Editing a nanobody against a bacterial DUF5678 domain

The surface this nanobody covered combined a helical stretch near the target's N-terminus, a short piece of strand and a loop near the C-terminus. The target was a DUF5678 domain-containing protein from Omnitrophica WOR_2 bacterium GWA2_47_8. All structures and outcomes here were computed predictions, not laboratory measurements.

Target sequence: MQKHSHALDWMSAHPEEVDKHGGKWVAVTDGGIVASGDSLPEVSSVLRRKGMKLDDVMVMKVPRKDEEMLAFT

Starting nanobody: QVQLVESGGGLVQTGDSLRLSCAASGRTFSNYLMGWFRQAPGKERELVAAIRGDGSRTYYADFAKGRFTISRDNAKNMLYLRMSSLKPEDTAVYYCAAAALQSIPLSAEYYAYWGQGTQVTVSS

Backbone model:
């Protein structure tokens, strides 16, 4: 059972919003991206200010578009 | 929530063709990027082919180019892999996988949903 299925559904439905965070770490809920940063500690700091923990949200790195281009060579 | 079930694997001979199918559950299938991975004994899972949610772009690993075709039918919630000119080195468990990204990721870690796999064995 995927613990973060609603966050994944949000991401799948909002590719334009996700693409704005290329190359960054994001924290995602069923309502969308709640934190973004260049590193996990940065995202964790944002979450803490919101009263949230990393364990309570889905966290992942969004690939950059240039990483995508290299993958097609 | 997405559930994935592969079918169509089996024992075939070198040069044969085989079509793998992946049935997906859930009302959001068309939003998800889909991929086929394979894993031979003692090796890491490797991406075989991938296709965007709307079918607008595909990716093929070098070993699959010219031999394998990925396609999807969003009305039926189905993903397919047609494999031709099969070789013994294509022997592996083949997995259907889904990612919530539309930039096609090569690494298995970006795929959130996985099927249980279907065995393909190609004899010489």

Numbering is sequential along each chain, not by an antibody scheme. Edited residues belong to the binder, and their contacts to the target. Each step was made on, and compared with, the best design so far.

The first step changed Tyr59 to His in CDR2 and Ala100 to Val in CDR3. Tyr59 had rested on Phe72, and Ala100 against Leu8, Met11 and Ser12. The variant was predicted to bind much more weakly, and it could not be placed reliably on the target. Valine may have crowded the helix, though either edit could have been responsible.

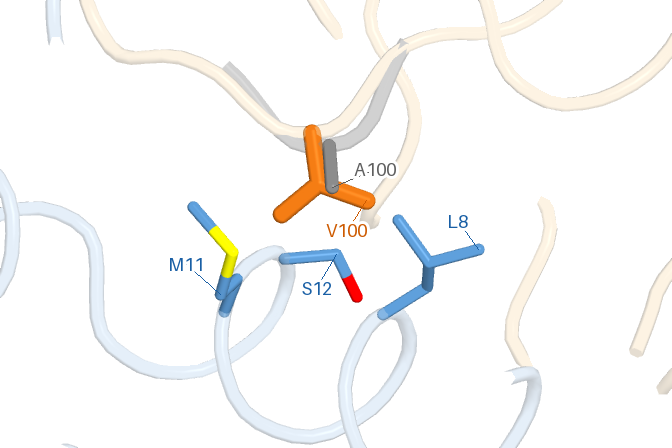
Ala100 to Val on the earlier pose, with the old side chain gray, the new one orange and the target's Leu8, Met11 and Ser12 blue. In every panel, a dashed line is a polar contact in that particular model; a bond that most other predictions lack is treated as absent in the text.

Next came Tyr32 to Phe in CDR1. The tyrosine had packed against Leu8 and Ser12 and hydrogen-bonded to their helix, through Asp9 and the backbone of Leu8 and Asp9. Predicted affinity decreased sharply, and no dependable pose emerged. Phenylalanine lacks only the hydroxyl, so that group's hydrogen bonds probably anchored the binder.

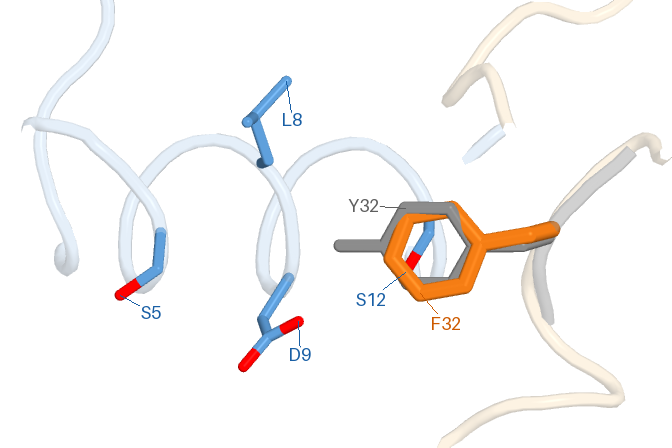
Tyr32 to Phe on the earlier pose, beside the target's Leu8, Asp9 and Ser12.

Tyr32 to Trp and Ala100 to Lys then altered both of those helix contacts together. This was predicted to be very harmful, leaving the binding mode uncertain. Both replacements are larger, and tryptophan lacks the hydroxyl, so either could have disturbed the fit.

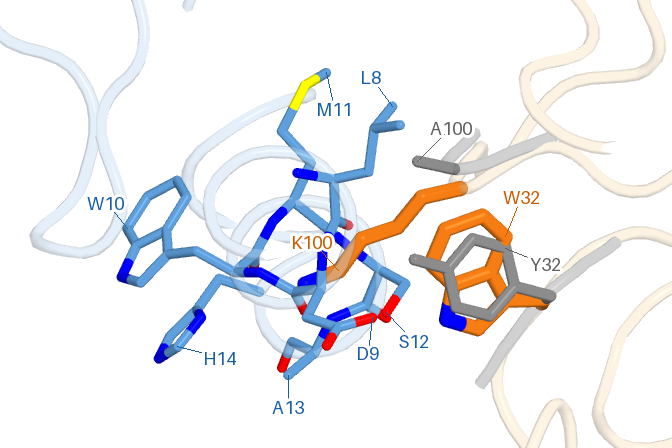
Tyr32 to Trp and Ala100 to Lys on the earlier pose, along the target's Leu8 to His14.

Tyr32 to Val was paired with Ser103 to Asn in CDR3, where the serine had only grazed Pro63 and Glu68. Predicted affinity fell steeply, with no trustworthy pose. Losing the tyrosine's bonds to the helix could have been enough, so little was learned about Asn103.

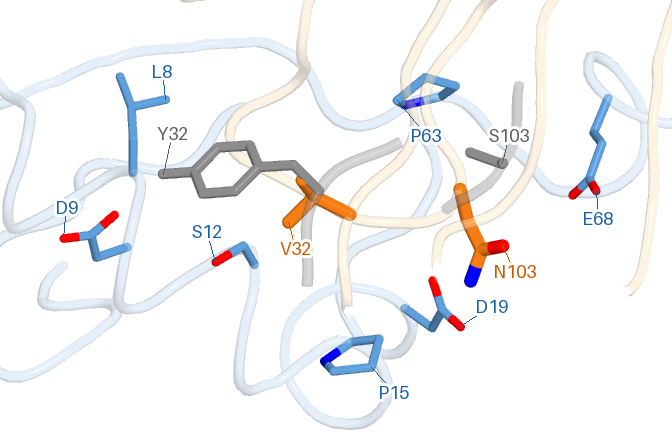
Tyr32 to Val and Ser103 to Asn on the earlier pose, with target residues including Asp9, Pro63 and Glu68.

The following step made Asn31 to Asp in CDR1 and Ile104 to Pro in CDR3. Asn31 had lain against Ser12, while Ile104 brushed Glu68 and Phe72. The pair was predicted to be very harmful, and the complex was poorly defined. Aspartate may have been repelled by the target's Asp9, or proline may have distorted CDR3.

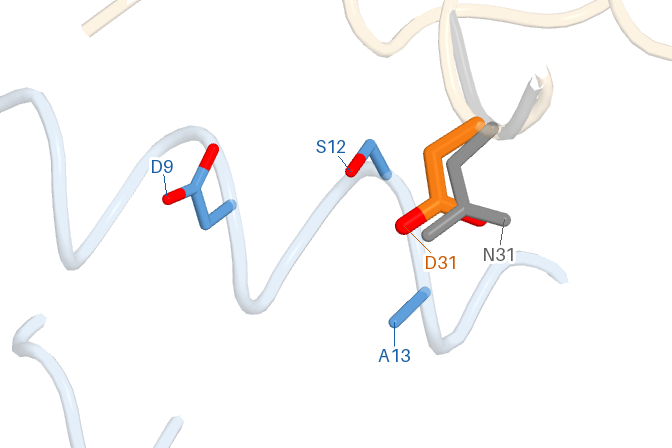
Asn31 to Asp on the earlier pose, near the target's Asp9, Ser12 and Ala13.

Tyr32 to Gly came with Ala112 to Leu in CDR3. Like the tyrosine, Ala112 had touched Leu8, and its backbone had hydrogen-bonded to Gln2. This design was predicted to bind far more weakly and had no convincing placement. Removing the tyrosine side chain could explain that, obscuring any effect of the bulkier leucine.

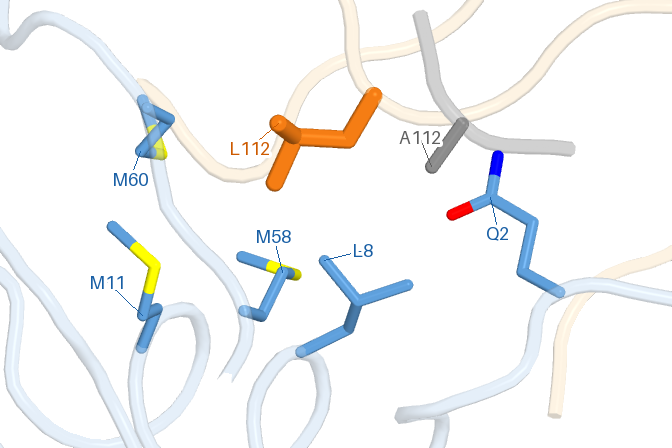
Ala112 to Leu among the target's Gln2, Leu8, Met11, Met58 and Met60.

Tyr59 to Gln and Tyr110 to Trp replaced the ring lying on Phe72 and a CDR3 ring lying on Pro63. Predicted affinity decreased. Gln59 met Met69 instead, and Trp110 spread from Met60 through Pro63. Broader contact did not make a better design, perhaps because aromatic packing on Phe72 was lost.

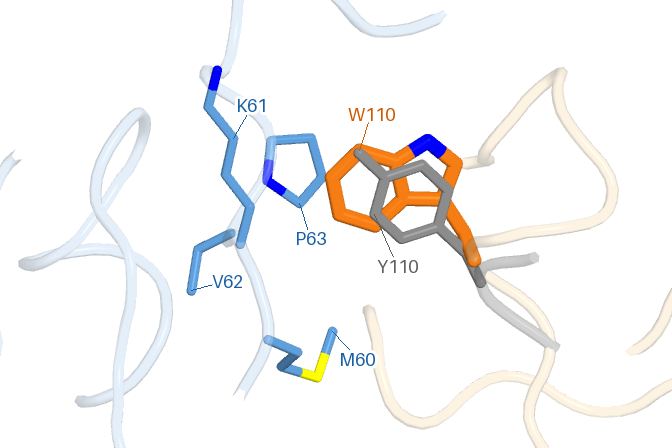
Tyr110 to Trp beside the target's Met60, Lys61, Val62 and Pro63.

Leu106 to Asn changed a CDR3 residue that had packed against Ala71. The edit was predicted to be helpful and was kept. Asn106 made no lasting contact, so the interface did not explain the gain, though a polar side chain may have suited a partly exposed position.

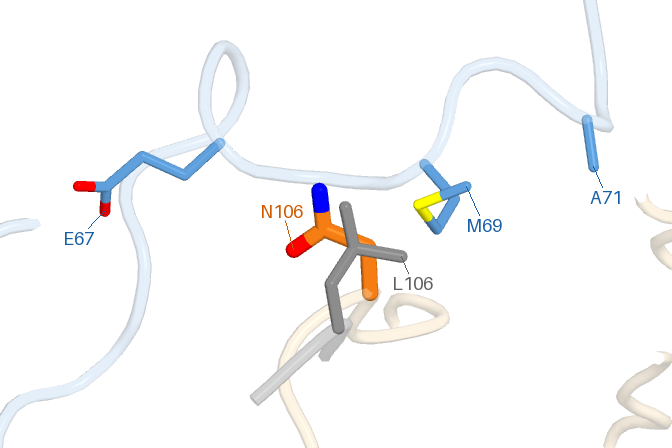
Leu106 to Asn near the target's Glu67, Met69 and Ala71.

Leu101 to Ile and Ser103 to Thr followed, both in CDR3. By then Leu101 touched Met11, Met60 and Pro63, and Ser103 touched Glu68. The variant was predicted to bind more tightly, and both edits were carried forward. Ile101 retained only Pro63, while Thr103 reached Pro63 as well as Glu68. The target's Glu68 also gained packing from Ile104 and a salt bridge with the binder's Arg57. Both new side chains branch next to the backbone and may have steadied CDR3, but neither was tested alone.

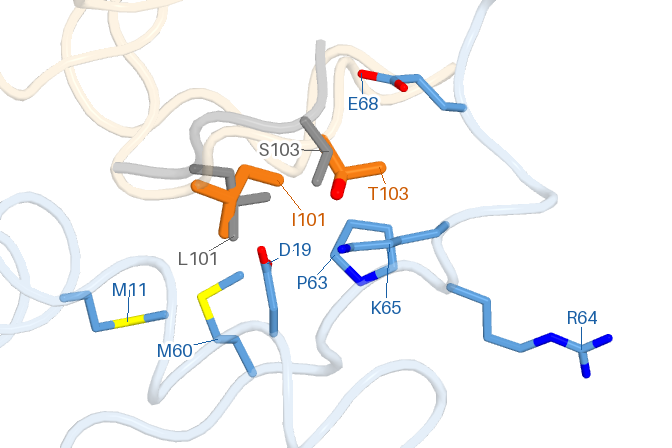
Leu101 to Ile and Ser103 to Thr, with target residues including Met11, Met60, Pro63 and Glu68.

Asn31 to Leu, at the Ser12 contact, was combined with Ile101 to Leu, at the Pro63 contact. Predicted affinity decreased greatly, and the pose became unreliable. Since earlier designs had accommodated Leu101, suspicion fell mainly on the loss of the small, polar Asn31.

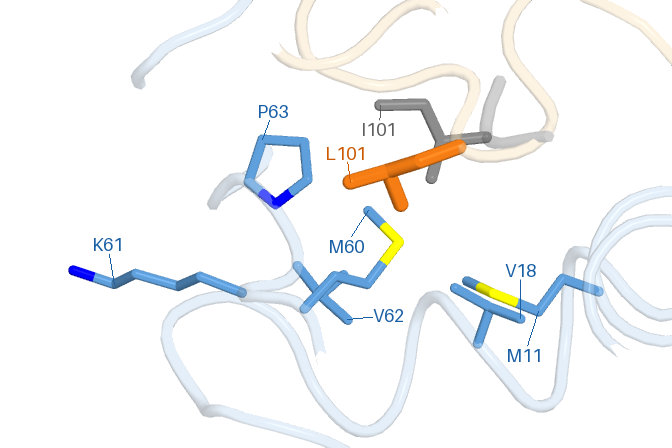
Ile101 to Leu on the earlier pose, near the target's Met11, Val18 and Met60 to Pro63.

Tyr32 to Leu revisited the residue that bonded to Leu8 and Asp9 and leaned on Ser12. It was predicted to be very harmful. Leu32 held no stable contact and the binder shifted, losing Asn31's packing and the salt bridges from Arg52 and Arg57 to Glu68. New contacts with Met60, Lys61 and Glu67 did not compensate. Again, a hydrophobic side chain apparently could not replace the hydrogen bonds.

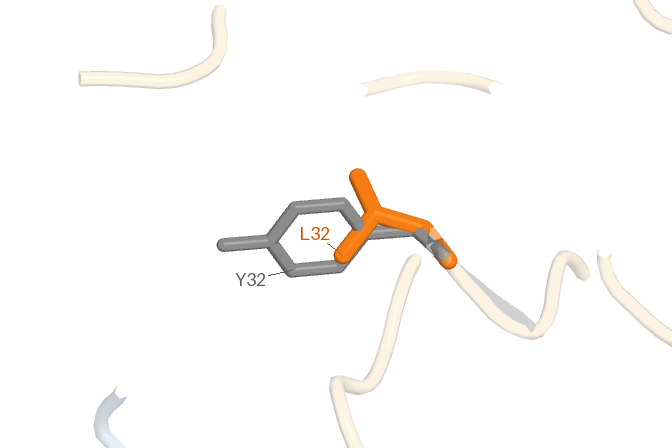
Tyr32 to Leu, with the old binder laid onto the new pose and no target residue close enough to draw.

Ala112 to Gly removed a methyl group that had rested on Leu8. The variant was predicted to bind more weakly. The backbone bond to Gln2 survived, but the packing disappeared, as did Tyr32's bonds to the helix backbone, although Ala100 gained Met11 and Tyr113 gained Ser5. The methyl probably helped seat the helix.

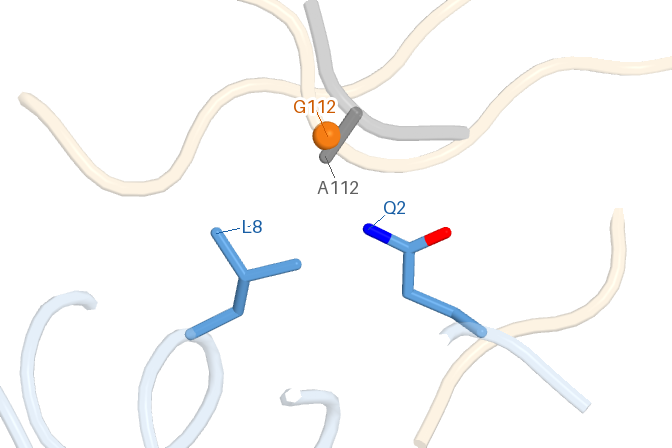
Ala112 to Gly beside the target's Gln2 and Leu8.

Arg52 to Tyr in CDR2 was made with Pro105 to Thr in CDR3. Arg52 had formed a salt bridge with Glu68, and Pro105 had skimmed Met69. Predicted affinity increased, and both edits were retained. Tyr52 packed on Glu68 and hydrogen-bonded to it and to Lys65, and the backbone of the binder's Gln102 also bonded to Lys65. Thr105 still only skimmed Met69. Tyrosine's mix of ring and hydroxyl plausibly suited this charged loop, although releasing the proline's constraint may have contributed.

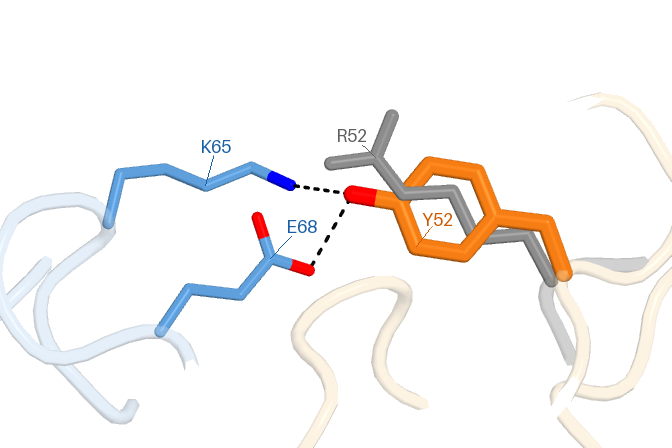
Arg52 to Tyr with the target's Lys65 and Glu68.

Met34 to Val in CDR1 and Gly53 to Ser in CDR2 changed residues with no persistent target contact. They were predicted to be harmless but offered no advantage and were not kept. Both positions stayed off the interface, which probably explains the tolerance, while the binder's Thr28 picked up Asp9 and Tyr32 regained packing on Leu8.

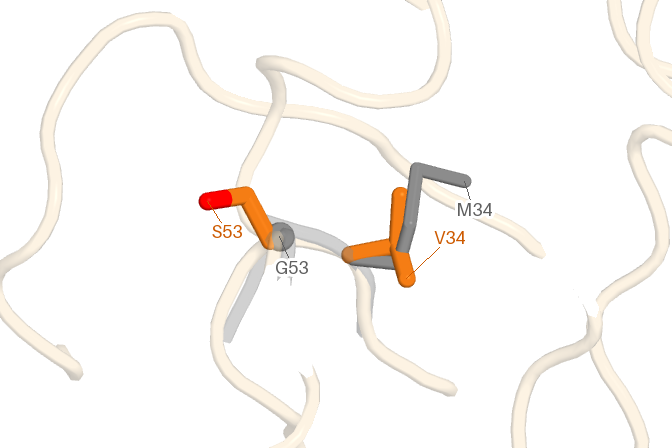
Met34 to Val and Gly53 to Ser, with no target residue close enough to draw.

Met34 to Val was also tried with Ser107 to Arg, at a CDR3 position likewise lacking a regular contact. Predicted affinity was essentially unchanged, and neither edit was adopted. The same Thr28 and Tyr32 contacts appeared, but Val34 and Arg107 found no steady partner, so the added charge seemed to contribute little.

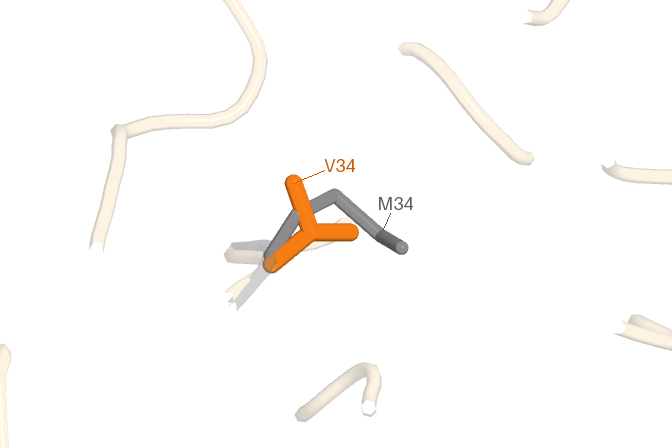
Met34 to Val, with no target residue near enough to show.

Tyr113 to His altered a CDR3 ring that had packed against Gln2 and Leu8. The design was predicted to bind much more weakly. His113 hardly reached Leu8, Ala112 lost its bond to Gln2, and Tyr110 left Met60, despite new helix contacts from Ala100 and Ile101. The smaller, more polar ring probably covered Leu8 too poorly.

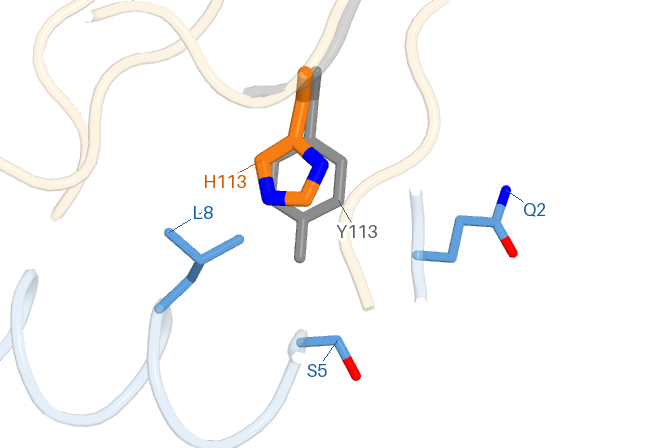
Tyr113 to His near the target's Gln2, Ser5 and Leu8.

The best design overall carried Arg52 to Tyr, Leu101 to Ile, Ser103 to Thr, Pro105 to Thr and Leu106 to Asn. It was predicted to bind far more tightly than the starting nanobody, with a confidently modelled interface.

Final nanobody: QVQLVESGGGLVQTGDSLRLSCAASGRTFSNYLMGWFRQAPGKERELVAAIYGDGSRTYYADFAKGRFTISRDNAKNMLYLRMSSLKPEDTAVYYCAAAAIQTITNSAEYYAYWGQGTQVTVSS

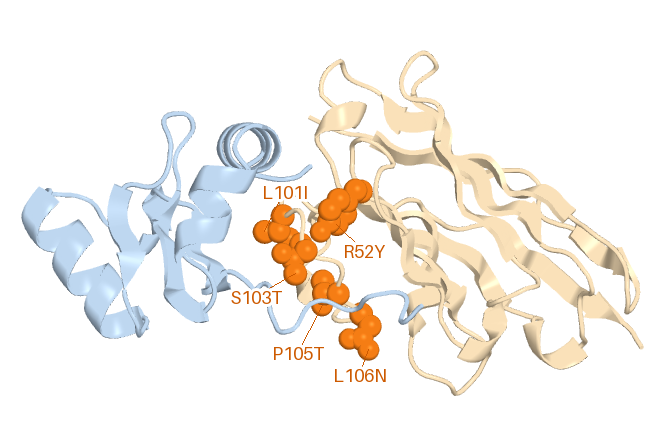
The final complex, with the target pale blue, the binder pale orange and side chains that differ from the start as orange spheres.

Against the target's helix, the predictions favored keeping the binder's Tyr32 with its hydroxyl, Ala112 with its methyl and Tyr113 with its large ring. They also leaned toward Asn31 and a small Ala100, though these were only changed in pairs. Against the strand and loop, they favored Ile101, Thr103 and Tyr110 packing around Pro63, and Tyr52 and Arg57 supplying polar partners for Glu68. Ile104 made backbone bonds to Glu68 and Met69, and polar Asn106 ended up against Met69. On this evidence, a designer should avoid replacing Tyr32, shrinking residues 112 or 113, or assuming that more contact means tighter predicted binding. The modelled gains came from editing residues facing the target's C-terminal loop while leaving the main anchors on the helix in place.